# A nanobody against a glutaredoxin domain-containing protein

The target was a glutaredoxin domain-containing protein from unclassified Candidatus Peregrinibacteria, possibly a single domain of it: MHTCLTMPTFDLYCFPHCVDCEMLKEELRRRKIPFSNHDVSSSAAELTSMKVLTEGIVHFPVLVVDKDTEHIRVAAGLEDAKWLL

The starting binder was a 120-residue nanobody: QVQLQESGGGLVQPGGSLRLSCAASGLISDDAIMSWYRQAPGKERELVATTFTDFDVRQYADSVKGRFTISRDNAKNTVSLQMNSLKPEDTAVYYCNLYEILTPNSEDYWGQGTQVTVSS

This is the structural model for those sequences.
């Protein structure tokens, strides 16, 4: 029961040195959209969580809007992720 | 300790090709992210191409897509960058980067760089 319920959340799944990931991060920062970064190269749990959300698709970056809600939206790949912005 | 050595740079005419190689020594695992960066005089270092072998992921900067191909030789811990249709704006020092996939204190390793000059 709080004011944050009206603002979308953004969770980004990436790995270090990912070209398209850096491009999406730059776009998010330019739009002043806060996001949580999940590094799949440092955590098997992060990779597994990403694969569940994408139904097994591995295509970076992965952007998740309103994670852990019934209104969740998932995009895999830079162009699809841009559509969610 | 991981050490990286780049080779294959040189002077080439516009439209020419070069193949860069980066040999890693001291590497313990095949589980690494290997990348090529470049830095032109007076500019910031920019990411050119990356490979993440475990997922057969290869990514390229927009400026090099269709012209450059990154590949990895599993037998020699070597990453290569095939550079075709070279342009004067590709002139830079090219650096190899290796990022170990080890938690939690993974580190970047950098080579010394190899010069690529594209000029008539």
């Amino acid at each position: 029961m709080h004011t944050c319920l009206t603002m979308p959340t953004f969770d980004l799944y990436c790995f270090p040195h990912c070209v398209d990931c850096e491009m999406l991060k730059e776009e998010l920062r330019r739009r002043k959209i806060p996001f949580s970064n999940h590094d799949v190269s440092s955590s098997a749990a992060e990779l597994t969580s990403m694969k569940v959300l994408t139904e097994g698709i591995v295509h970076f970056p992965v952007l998740v809007v309103d994670k852990d809600t019934e209104h969740i939206r998932v995009a895999a790949g830079l162009e699809d992720a841009k559509w969610l912005l | 300790q991981v050490q990286l050595q780049e080779s294959g740079g040189g002077l080439v005419q516009p439209g020419g090709s070069l193949r860069l190689s980066c040999a890693a020594s001291g590497l313990i695992s095949d589980d690494a992210i290997m990348s090529w960066y470049r830095q032109a005089p007076g500019k910031e270092r920019e990411l050119v191409a990356t490979t993440f072998t475990d997922f057969d992921v290869r990514q390229y900067a927009d400026s090099v897509k269709g012209r450059f191909t990154i590949s990895r030789d599993n037998a020699k811990n070597t990453v290569s960058l095939q550079m075709n249709s070279l342009k004067p704006e590709d002139t830079a020092v090219y650096y190899c980067n290796l990022y170990e996939i080890l938690t939690p204190n993974s580190e970047d390793y950098w080579g010394q760089g190899t010069q690529v000059t594209v000029s008539s």

The site comprised the target's F15–C18 loop, helical residues V19, D20 and L47, and loop residues around S41, V58 and F60. Numbering runs sequentially along each chain, without an antibody scheme. All structures and effects on binding came from computational prediction, not laboratory tests. Each candidate was made from the template, the best design so far, and compared with it.

## CDR2 positions 57 and 59

After V57→A, the binder showed a large loss in predicted affinity. The valine had rested against target F15 and F60, whereas the variant could not be placed confidently. Removing two methyl groups probably left these rings poorly covered.

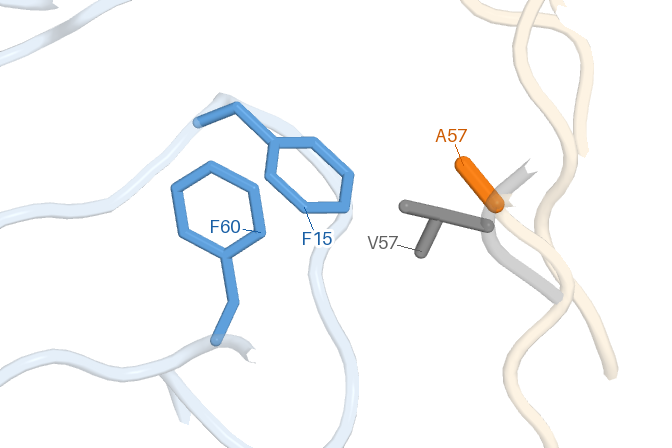
V57→A near target F15 and F60, overlaid on the template's pose, with the old side chain gray, the new one orange and target residues blue. These views use one predicted model apiece and draw its polar contacts as dashes; only those that persist from model to model count as bonds in the text.

Q59→Y seemed to hurt modelled binding badly. The glutamine had hydrogen-bonded to the backbone of target V19, D20 and F60. No reliable complex emerged with tyrosine, whose rigid ring probably could not reproduce the amide's bonds.

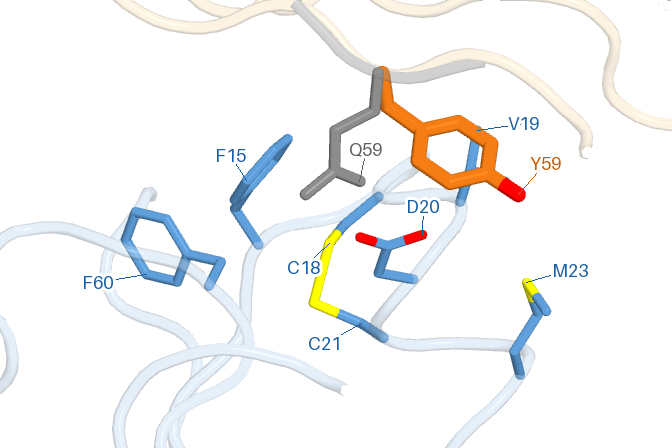
Q59→Y on the template's pose, near target V19, D20 and F60.

## CDR1 and CDR3 around the target's loops

The Y99→V variant was predicted to bind worse. In CDR3, Y99 had lain against target P16 and H17. The variant's placement was uncertain, but a short, branched valine may have been unable to reach those rings.

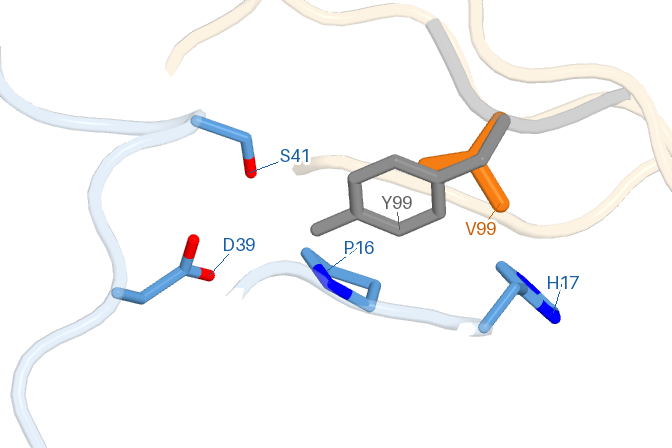
Y99→V on the template's pose, beside target P16 and H17.

For I33→F, the predicted outcome was a large loss of affinity. This CDR1 isoleucine had touched target F15 and H17. Phenylalanine gave no dependable arrangement, perhaps because its broad ring crowded the loop.

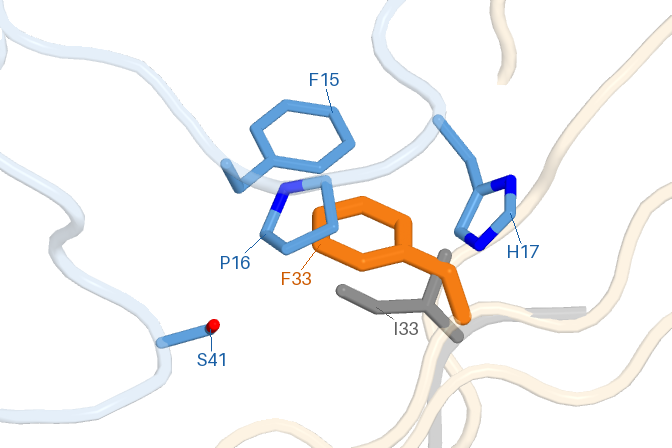
I33→F on the template's pose, facing target F15, P16 and H17.

Taken together, S35→R + Y99→G appeared to disfavor computed binding strongly. Binder S35 had only grazed target H17, while Y99 had covered both P16 and H17. The new contacts were unresolved. A bulky cation beside the histidine, the missing ring, or both could have been responsible.

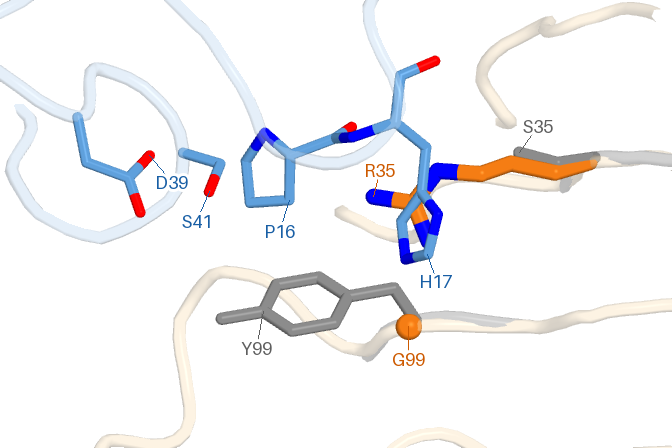
S35→R + Y99→G on the template's pose, around target P16 and H17.

Against the template, T103→H likely lost on predicted binding. T103, in CDR3, had made no consistent contact with the target, and the variant had no trustworthy placement. The contacts did not explain this loss.

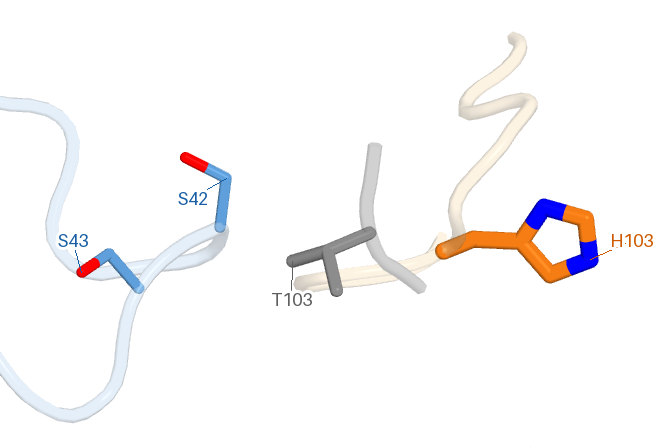
T103→H on the template's pose, near target S42 and S43.

## CDR2 positions 52 and 59

After F52→L + Q59→M, the binder showed a loss in predicted affinity. F52 had leaned on target F15, and Q59 had bonded to the target backbone. The new geometry was uncertain, but methionine, although similar to glutamine in length, lacks its hydrogen-bonding amide.

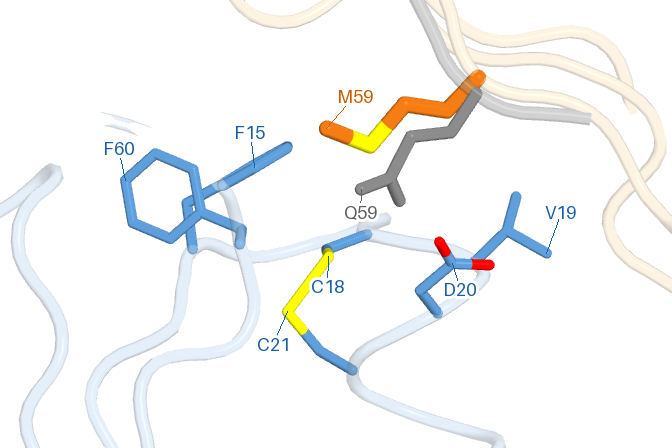
Q59→M on the template's pose, near target V19, D20 and F60.

F52→L alone seemed not to matter for modelled binding. Leucine kept the contact with target F15, and binder I33 gained one with target P16. This pointed to Q59→M as the likelier cause of the preceding loss. The starting design remained the template.

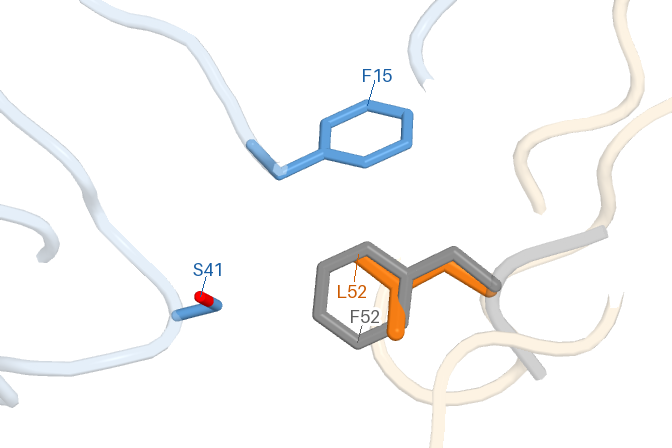
F52→L beside target F15 and S41.

## CDR3 positions 99 and 101

The Y99→H + I101→V variant was predicted to bind better, and it became the template. H99 still met target P16 and H17, V101 still touched target S41, and binder F55 picked up target F60. Unlike valine or glycine, histidine preserved a flat ring at 99, which may explain why it was tolerated. The largely unchanged contacts did not clearly explain the gain, and neither mutation could be credited alone.

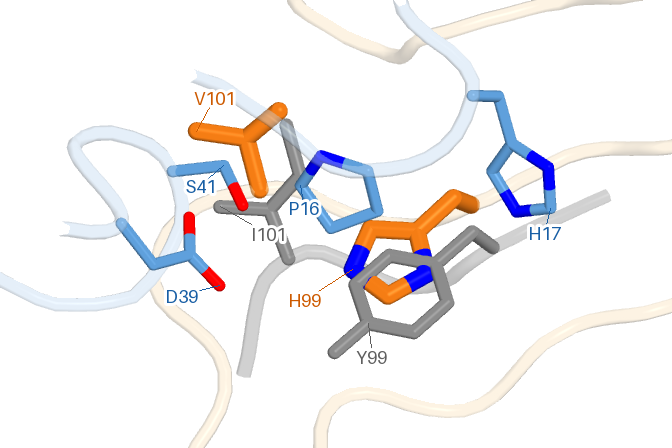
Y99→H + I101→V near target P16, H17 and S41.

## The surface around target F15 and F60

For V57→I, the predicted outcome was a gain of affinity, and the mutation was carried forward. In this template, V57 had touched only target F15. Isoleucine reached F60 as well, while binder F55 gave up that contact. Alongside the alanine result, this suggested that position 57 benefited from enough hydrophobic bulk to span both rings.

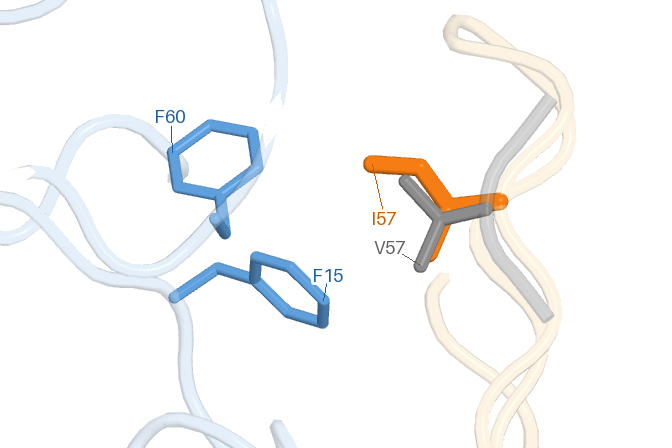
V57→I beside target F15 and F60.

Taken on its own, F55→Y appeared neutral for predicted binding and was not kept. Tyrosine retained the contacts with target L47 and V58 and added one with K51. The ring common to both side chains probably supplied the useful packing.

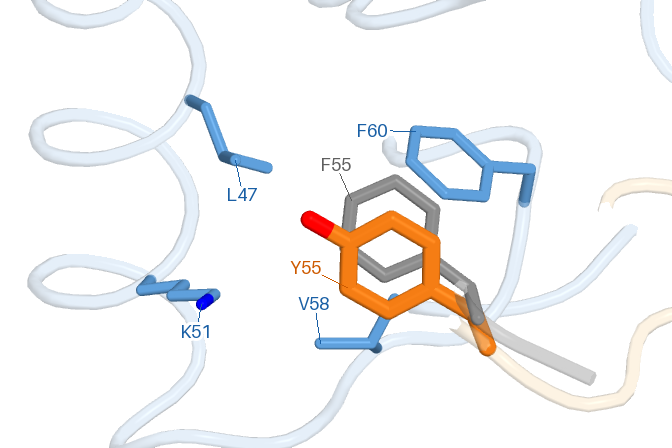
F55→Y near target L47, K51 and V58.

Against the template, I33→N + F52→Y likely lost on computed binding, by a wide margin. Both original residues had pressed against target F15, and the variant found no convincing position. Added polarity around that hydrophobic ring was a plausible cause, though the two mutations were not tested separately.

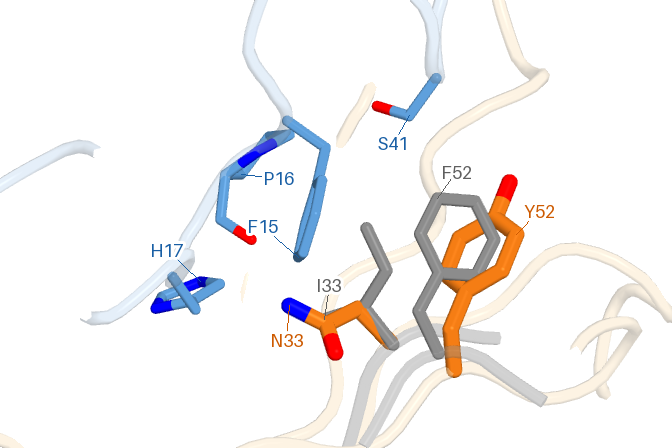
I33→N + F52→Y on the template's pose, around target F15, P16 and H17.

## CDR3 position 108

After D108→S, the binder showed a large loss in predicted affinity. The aspartate had hydrogen-bonded to target H17, as had binder Y37 and N97 in the starting design. The variant's contacts could not be established, but serine, shorter and uncharged, probably could not replace the carboxylate.

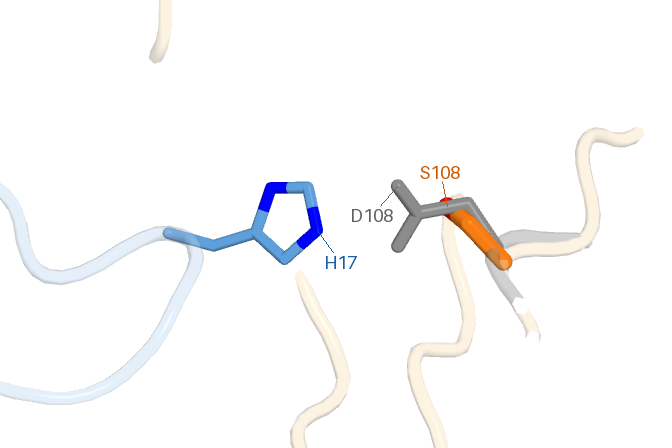
D108→S on the template's pose, beside target H17.

## CDR2 positions 52 and 55

F52→W seemed to help modelled binding and joined the template. Phenylalanine had contacted only target F15, whereas tryptophan also reached V40, S41 and F60. Its larger ring system plausibly helped by bridging these loops, which fitted the earlier tie with leucine, another side chain that touched only F15.

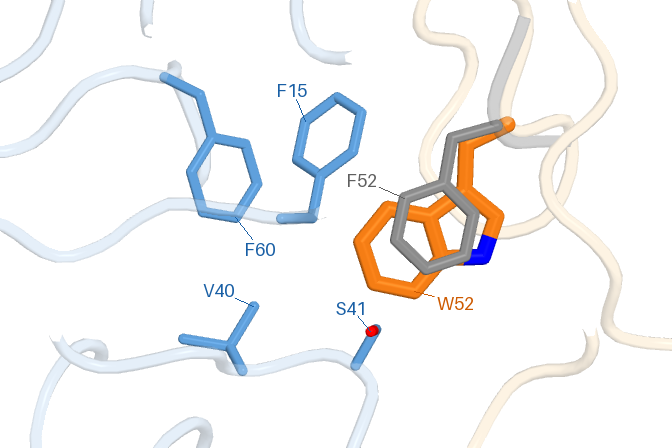
F52→W among target F15, V40, S41 and F60.

The F55→L variant was predicted to bind about as well as the template and was not adopted. Leucine maintained the contacts with target L47 and V58, although binder W52 lost touch with target F60. An aromatic ring therefore seemed unnecessary at 55.

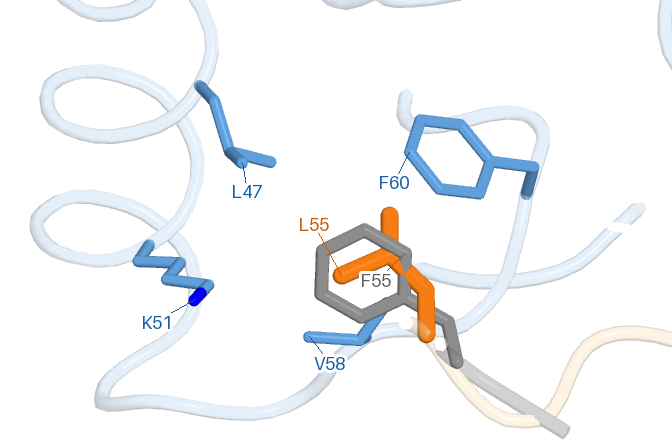
F55→L near target L47, V58 and F60.

## CDR3 position 104

For P104→Y, the predicted outcome was essentially no change in affinity, so proline stayed. Neither residue made lasting contact with the target, consistent with a position outside the interface.

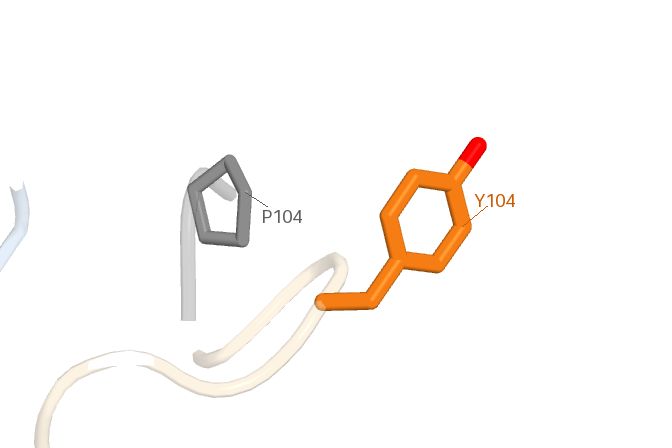
P104→Y with the template overlaid on the new pose and no target residue close enough to draw.

## The whole interface

The best design carried F52→W + V57→I + Y99→H + I101→V. Its interface was modelled confidently, and it was predicted to bind far better than the starting nanobody.

Its sequence was: QVQLQESGGGLVQPGGSLRLSCAASGLISDDAIMSWYRQAPGKERELVATTWTDFDIRQYADSVKGRFTISRDNAKNTVSLQMNSLKPEDTAVYYCNLHEVLTPNSEDYWGQGTQVTVSS

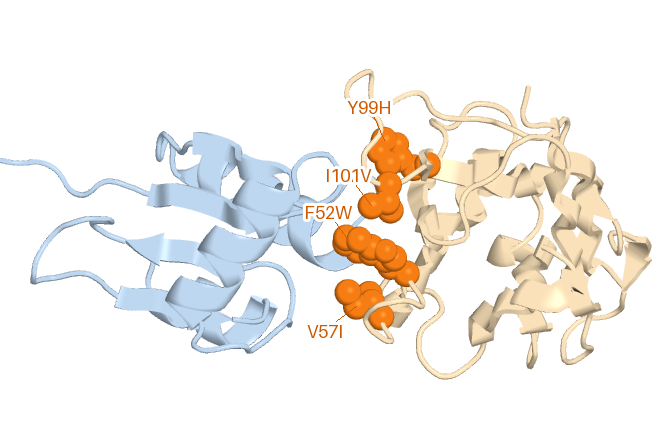
The final complex, with the target pale blue, the binder pale orange and the side chains that differ from the start as orange spheres.

The predictions favored hydrophobic cover for target F15 and F60, with tryptophan at binder position 52, isoleucine at 57, and I33 retained against F15. They also favored keeping the polar partners: binder Q59 for the backbone of target V19 and D20, and binder D108 for target H17. Binder Y37, T50 and N97 also hydrogen-bonded to that histidine but were never varied. A ring at binder position 99 suited target P16 and H17, with the best result coming from H99 paired with V101. Position 55 accepted phenylalanine, tyrosine or leucine against target L47 and V58.

The predictions argued against alanine at binder position 57, phenylalanine at 33, and removal of the amide at 59, the ring at 99 or the carboxylate at 108. Histidine at 103 was also disfavored, for no evident reason. Binder R35, N33 and Y52 remained suspect, but had appeared only in paired mutations.